The target is a stress-response A/B barrel domain-containing protein from Rhodobacterales, with the sequence: MIRHCVMLDVPSAAIKDLEVALRDLETLTRTLPGISGFVAGPNRDFEDKTPGYSYGFTLDAKDAAALQSYADDPAHQAIGRRLVALCPKGGDGILVYDLETAN

The starting nanobody, numbered sequentially rather than by an antibody scheme, is: QVQLQESGGGLVQAGGSLRLSCTTSGFTSDTIALSWFRQAPGEEREFVGAINLETGNTYYADSVKGRFTISRDNAKNTFYLQMNSLKTEDTAVYYCAAIKPLDGVFSSTQYWGQGTQVTVSS

Here is the predicted structure of the unmutated complex.
Amino acid sequence: MIRHCVMLDVPSAAIKDLEVALRDLETLTRTLPGISGFVAGPNRDFEDKTPGYSYGFTLDAKDAAALQSYADDPAHQAIGRRLVALCPKGGDGILVYDLETAN
Amino acid sequence: QVQLQESGGGLVQAGGSLRLSCTTSGFTSDTIALSWFRQAPGEEREFVGAINLETGNTYYADSVKGRFTISRDNAKNTFYLQMNSLKTEDTAVYYCAAIKPLDGVFSSTQYWGQGTQVTVSS
């Protein structure tokens, strides 16, 4: 299983538009085989380690093939463009890491 | 080639107004956002405000909200920052920037102008 983790550097003024885009993304992920567990929310940054990264989401892909199909989905790519446009640094304001479980 | 050129910087008294311009060239229909940043001496570059080119929505840093306004003139390929009620804390080099998406999820390139100095005196 791969846990896909995304953090976004977005200004507070853009959070409402970000939430709309992330609701559309959640709806899309419900139609994608092998994709589950979508959650999103503000980054509380309790340890002051991630300044600027104000919001994020995670989802689970059953394997790398499922994650690749998600990445290549045209509706996902359109939502990804909306996310990039909300970040002042564009794609450089989006941190992605994919956590592979032992199995 | 995307190119950005800022103008309109200068010296202004506190409480005054100034309008910055960013002339854009080489933009294609795939440019998705335009933004203003500023950098004071010894500080990191700070986000000021942006416009999403697909929605027309504008966003501002809390420090400038209500005082600064972003607008566009598509016929002149020009992007503006109207700065009102200026404070000495607004003294900085102001940069315009553009975001162009690349192939791949969350991939983009950001283009920068050379900057224009704004100095607010008391």
């Amino acid at each position: 299983m791969i846990r896909h983790c995304v953090m976004l550097d977005v200004p507070s003024a853009a959070i409402k538009d970000l939430e709309v885009a992330l609701r559309d993304l959640e709806t899309l992920t419900r139609t994608l085989p092998g994709i589950s567990g979508f959650v999103a929310g503000p980054n509380r940054d309790f340890e002051d380690k991630t300044p600027g990264y104000s919001y994020g989401f995670t989802l689970d892909a059953k394997d790398a093939a499922a994650l690749q199909s998600y990445a290549d989905d045209p509706a996902h790519q359109a939502i990804g463009r909306r996310l990039v446009a909300l970040c002042p640094k564009g794609g450089d304001g989006i941190l992605v890491y994919d956590l592979e479980t032992a199995n | 080639q995307v190119q950005l050129q800022e103008s309109g910087g200068g010296l202004v008294q506190a409480g005054g107004s100034l309008r910055l311009s960013c002339t854009t060239s080489g933009f294609t229909s795939d440019t998705i956002a335009l933004s203003w940043f500023r950098q004071a001496p010894g500080e990191e570059r700070e986000f000021v405000g942006a416009i999403n080119l697909e929605t027309g929505n504008t966003y501002y840093a809390d420090s400038v909200k209500g005082r600064f306004t972003i607008s566009r003139d598509n016929a002149k390929n020009t992007f503006y920052l109207q700065m009102n009620s200026l404070k000495t804390e607004d003294t900085a080099v102001y940069y315009c920037a553009a975001i162009k998406p690349l192939d791949g999820v969350f991939s983009s390139t950001q283009y920068w102008g050379q900057g224009t100095q704004v100095t607010v005196s008391s």

All structures and effects on binding described here are computational predictions, not measurements.

The first variant, Glu54Thr/Tyr59Asp in CDR2, is predicted to diminish binding sharply. In the starting design, Glu54 has no stable partner, whereas Tyr59 lies against target Ala13, Ala14 and Leu86 and hydrogen-bonds to target Asp17. The variant cannot be placed reliably on the target. Trading the ring for a negative charge near Asp17 is a plausible cause, although the replacements are not separated. The starting design remains the incumbent, the best design so far.

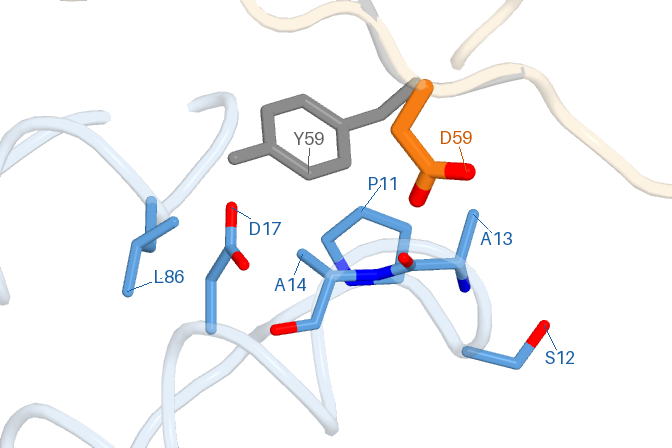
Tyr59Asp is laid onto the starting pose near target Ala13, Ala14, Asp17 and Leu86, with the old side chain gray, the new one orange and target residues blue. Only one of the repeated predictions is pictured each time, with dashes for its possible hydrogen bonds; the description keeps to bonds found in a majority of the models.

Ile99Arg/Gln110Ile, in CDR3, is predicted to diminish binding greatly. Both original residues meet one target loop: Ile99 rests on its Gly90, while Gln110 touches its Lys89 and hydrogen-bonds to the backbone of its Pro88. No dependable complex emerges, perhaps because an isoleucine side chain cannot form that bond, or because arginine brings positive charge near the lysine.

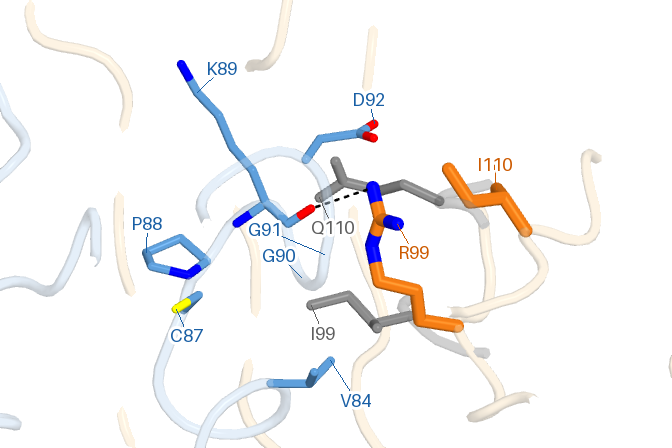
Ile99Arg/Gln110Ile is shown beside target Pro88, Lys89 and Gly90.

With Asp30Asn in CDR1, predicted binding is essentially unchanged. Neither side chain engages the target consistently, so the charge appears to matter little in this background. The incumbent keeps Asp30.

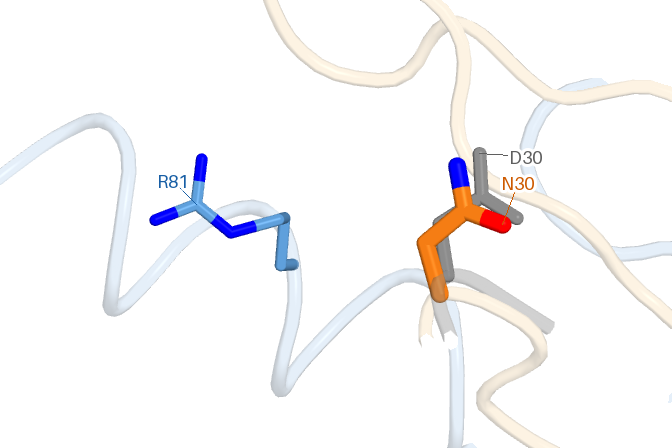
Asp30Asn is shown with target Arg81.

Combining CDR1 and CDR2 replacements in Ile32Tyr/Tyr59Arg is predicted to diminish binding severely. Ile32 makes nonpolar contact with target Val84 and Ala85, and Tyr59 covers the adjoining Leu86. The variant's binding mode is too uncertain to show what takes the place of these contacts, or which replacement is responsible.

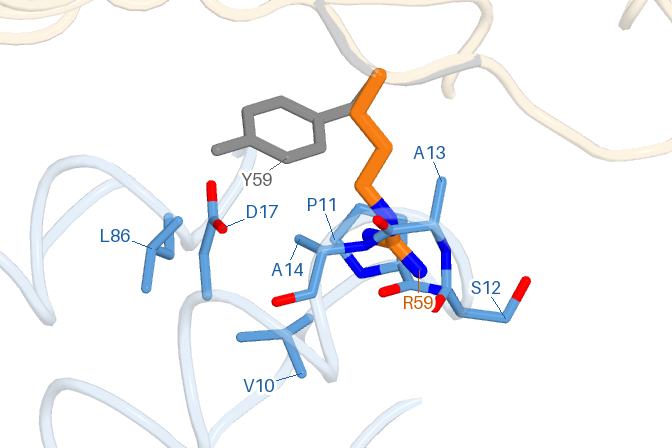
Tyr59Arg is superimposed on the starting pose near target Ala13, Ala14, Asp17 and Leu86.

On its own, Gln110Trp in CDR3 is predicted to diminish binding greatly, and it yields no trustworthy pose. Like isoleucine, tryptophan lacks the flexible amide that reaches the backbone of target Pro88, suggesting that this site prefers a slim polar group to hydrophobic surface.

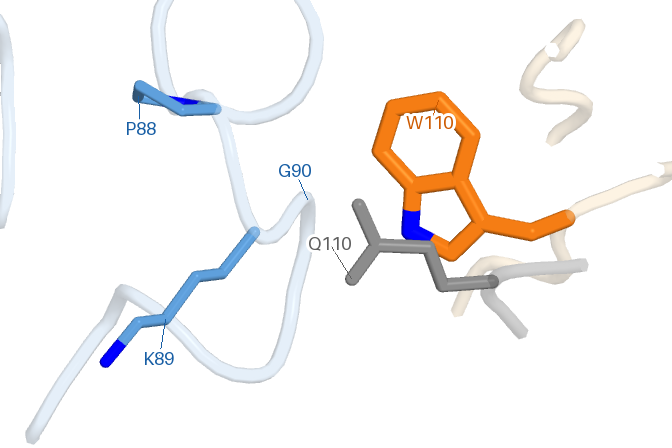
Gln110Trp appears alongside target Pro88, Lys89 and Gly90.

The CDR2 replacement Asn52Tyr is predicted to diminish binding steeply. Asn52 only grazes target Ala85, but light contact need not imply spare room. An aromatic ring may crowd the target helix, although no reliable complex is available to confirm this.

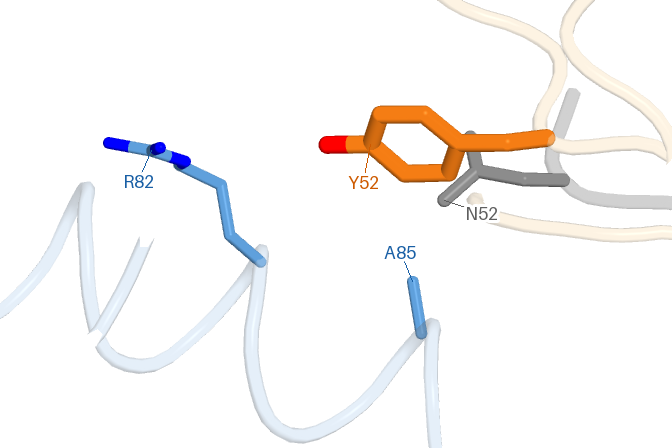
Asn52Tyr is drawn with target Arg82 and Ala85.

Glu54His/Tyr59Leu, also in CDR2, is predicted to diminish binding by a wide margin, and the nanobody's placement is unresolved. Leucine retains hydrophobic character but cannot reproduce the hydrogen bond from Tyr59 to target Asp17. Nonpolar contact alone may therefore be insufficient, though His54 could share responsibility.

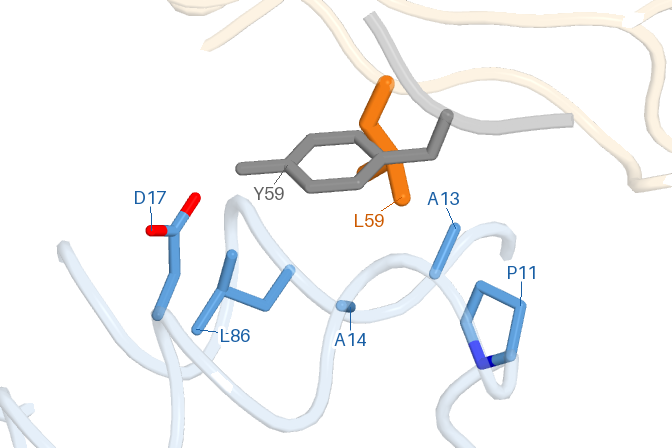
Tyr59Leu is shown among target Ala13, Ala14, Asp17 and Leu86.

Thr58Leu/Phe106Tyr, spanning CDR2 and CDR3, is predicted to boost binding. Position 58 has no persistent target contact before or after. Phe106 occupies a largely hydrophobic site formed by target Val6, Gly80, Leu83, Val84, Ile94 and Val96, where helix meets sheet. Tyrosine keeps these contacts apart from Val6 and adds a hydrogen bond to target His76. That bond is the likeliest explanation, but an indirect contribution from Leu58 cannot be excluded. Both replacements pass into the new incumbent.

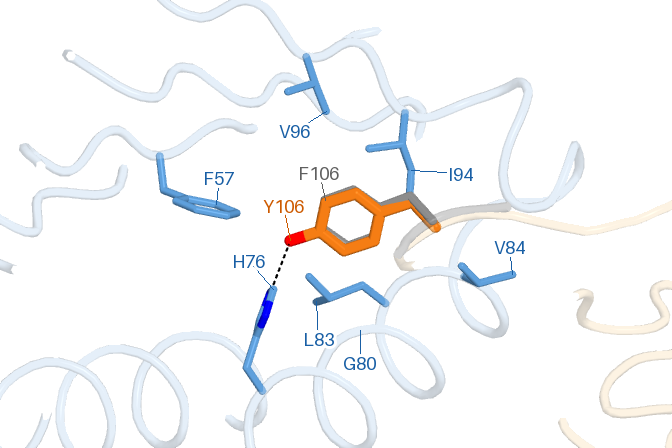
Phe106Tyr is shown with target His76, Gly80, Leu83, Val84, Ile94 and Val96.

Shortening a CDR2 side chain through Glu54Asp is predicted to boost binding. In the incumbent, Glu54 now forms a salt bridge with target Arg81, and aspartate preserves it. Elsewhere, framework Asp62 recovers a hydrogen bond to target Ser12 seen in the starting design. The shorter acid may hold the same charge pairing with less flexibility, or let the nanobody seat better. Asp54 is carried forward.

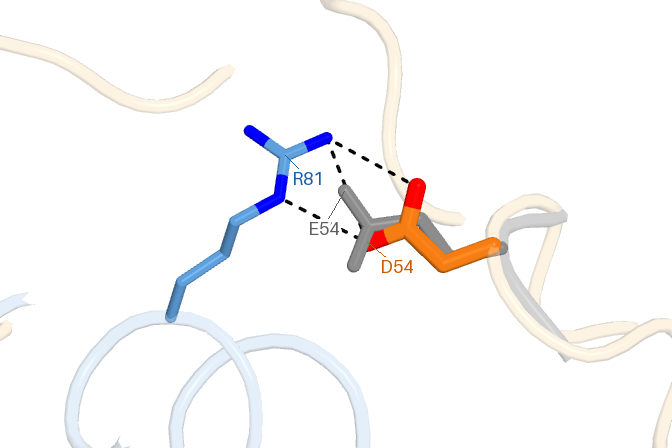
Glu54Asp is drawn beside target Arg81.

Asn52Ile/Ile99Asp, in CDR2 and CDR3, is predicted to diminish binding sharply. Ile52 meets target Ala85 more fully than asparagine does, but Asp99 only brushes target Val84 and Gly90. The nanobody also loses the contacts of Ile32 and Asp54 with target Arg81, and the hydrogen bond from Asn57 to target Asp17. Such scattered losses suggest a shifted interface, which either replacement might cause. The incumbent stands.

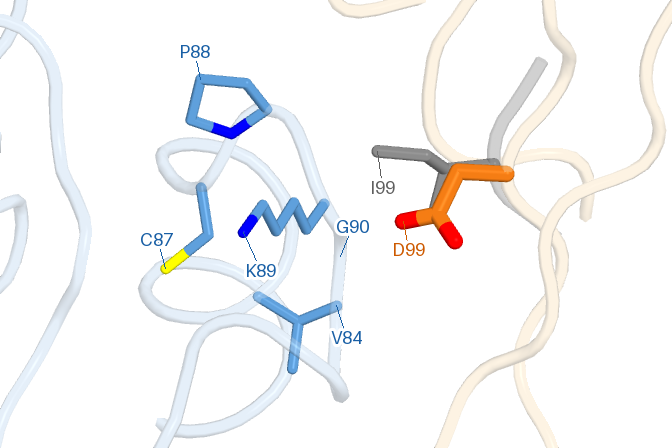
Ile99Asp appears with target Val84 and the loop from Cys87 to Gly90.

In CDR3, Pro101Leu is predicted to boost binding. Proline scarcely reaches target Arg81 in the incumbent, whereas leucine settles against both Arg81 and Val84 of the target helix. Binder Asp30 also gains a salt bridge to that arginine. The longer nonpolar side chain plausibly fills a gap and steadies the arginine for its acidic partners. This variant becomes the incumbent.

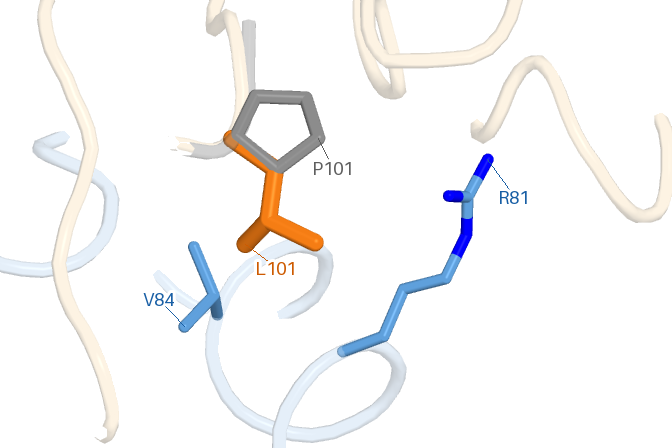
Pro101Leu is shown next to target Arg81 and Val84.

Val105Leu, further along CDR3, leaves predicted binding about level. Valine touches target Ala71, and leucine extends to target His76 and Gln77 as well. The contacts do not explain why this wider reach brings no advantage, and Val105 is retained.

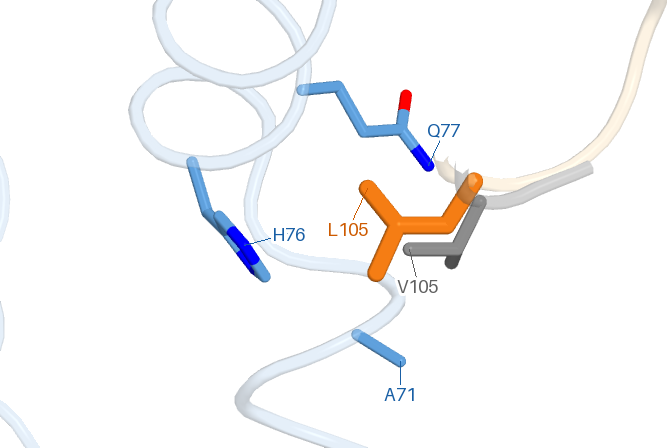
Val105Leu is drawn with target Ala71, His76 and Gln77.

The CDR1 replacement Ile32Arg is predicted to diminish binding severely. Ile32 now nestles against target Arg81, Val84 and Ala85, while arginine manages only a glancing contact with Ala85. Target Arg81 also loses its salt bridges to binder Asp30 and Asp54 and its hydrogen bond with the backbone of binder Ser29. The longer side chain probably disrupts this network, with charge repulsion perhaps adding to the cost.

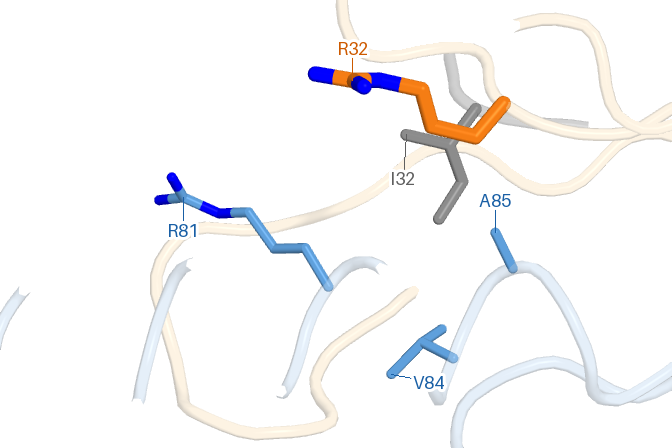
Ile32Arg is shown beside target Arg81, Val84 and Ala85.

At the same position, Ile32Tyr is predicted to diminish binding greatly. Of the isoleucine's target partners, tyrosine keeps only Ala85. Binder Ser29 and Asp54 release target Arg81, and Tyr106 loses its bond to target His76, while Gln110 gains one to the backbone of target Lys89. Since a neutral residue also disturbs the network, excess size seems the common problem. Ile32 stays.

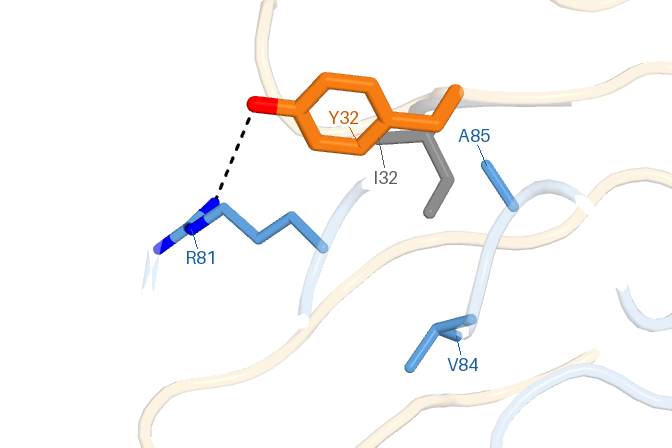
Ile32Tyr is shown beside target Arg81, Val84 and Ala85.

Enlarging the neighbouring CDR1 residue with Ala33Tyr is predicted to diminish binding steeply. Alanine just skims target Ala85, whereas tyrosine presses against target Ala85, Cys87 and Pro88. However, Ile32 parts from target Arg81, and target Lys89 exchanges its contact with Gln110 for one with Ile99. The ring may win its own contacts by displacing more useful ones, and it is not adopted.

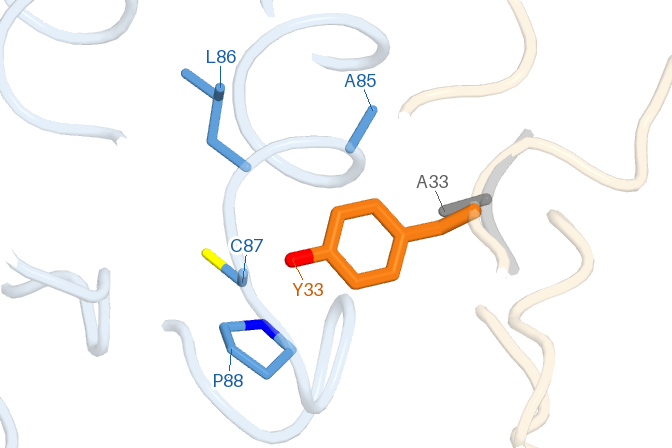
Ala33Tyr appears with target Ala85, Leu86, Cys87 and Pro88.

Made alone, Tyr59Arg in CDR2 is predicted to diminish binding, though less drastically. Arginine still lies against target Ala14 and Leu86 and finds a hydrogen bond to the backbone of target Ala85, but it gives up target Ala13 and Asp17. Despite the opposite charges, no salt bridge forms with Asp17, which also loses its bond from binder Asn57. The rigid ring of tyrosine seems better at positioning a polar group here, and the incumbent keeps it.

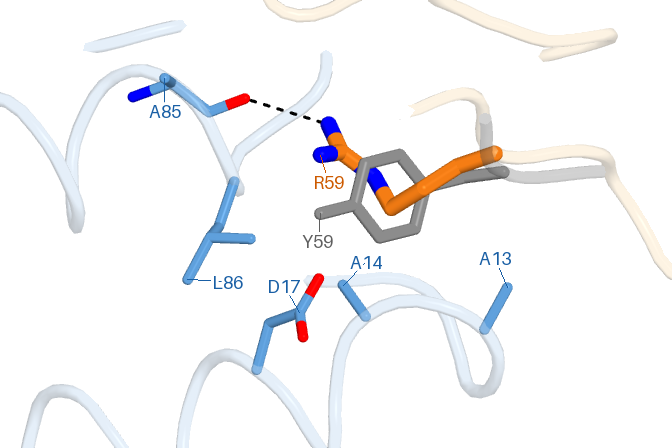
Tyr59Arg is drawn among target Ala13, Ala14, Asp17, Ala85 and Leu86.

Asn52Val/Ile99Tyr, in CDR2 and CDR3, is predicted to diminish binding greatly. The incumbent's Asn52 lightly touches target Ala85 and its Ile99 rests on target Gly90, but the variant has no convincing docked arrangement to compare. Lost polarity at position 52 and added bulk at position 99 are both possible causes, and neither replacement is kept.

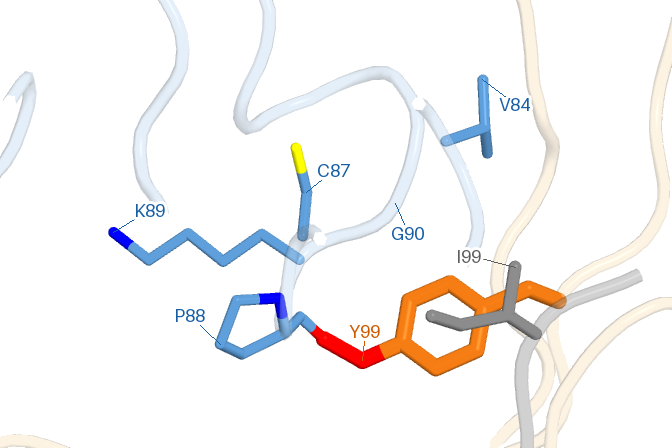
Ile99Tyr is shown with target Val84 and the loop from Cys87 to Gly90.

The best design overall carries Glu54Asp/Thr58Leu/Pro101Leu/Phe106Tyr, a combination predicted to boost binding greatly over the start. Its sequence is: QVQLQESGGGLVQAGGSLRLSCTTSGFTSDTIALSWFRQAPGEEREFVGAINLDTGNLYYADSVKGRFTISRDNAKNTFYLQMNSLKTEDTAVYYCAAIKLLDGVYSSTQYWGQGTQVTVSS

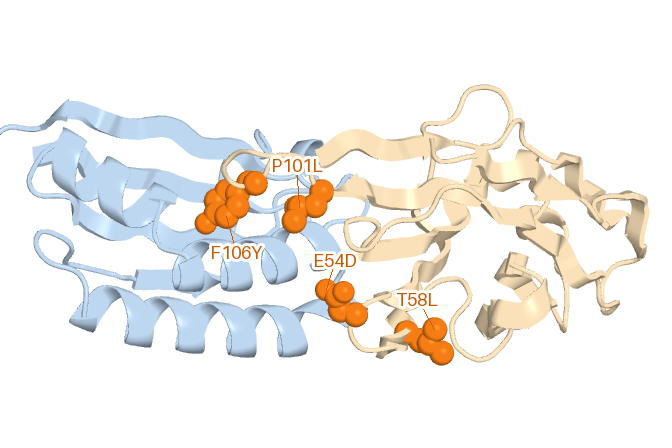
The whole final complex shows the target in pale blue and the nanobody in pale orange, with the side chains of Asp54, Leu58, Leu101 and Tyr106 as orange spheres.

Against this target, the predictions favor a binder that closely fits the helix from Gly80 to Leu86 and the loop that follows. Binder position 106 suits an aromatic ring whose hydroxyl can reach target His76, although this replacement is assessed only together with Leu58. Medium-sized aliphatic residues, Ile32 and Leu101, cover target Arg81 and Val84, while Asp30, Asp54 and the Ser29 backbone give that arginine polar partners. On one flank, Tyr59 and Asn57 hydrogen-bond to target Asp17, and Asp62 to target Ser12. Along the target loop, framework Phe37 and Phe47 meet its Pro88 and Ile99 meets its Gly90, while the polar Gln110 and Ser108 bond to the target backbone at Pro88 and Gly91, respectively.

The predictions disfavor bulky residues at binder positions 32, 33, 52 and 110, and the loss of Tyr59. Every variant that alters Ile99 also fares poorly, though none does so in isolation. Added contact alone is not rewarded: the favored side chains fit the available space while preserving the polar networks around target Arg81 and Asp17.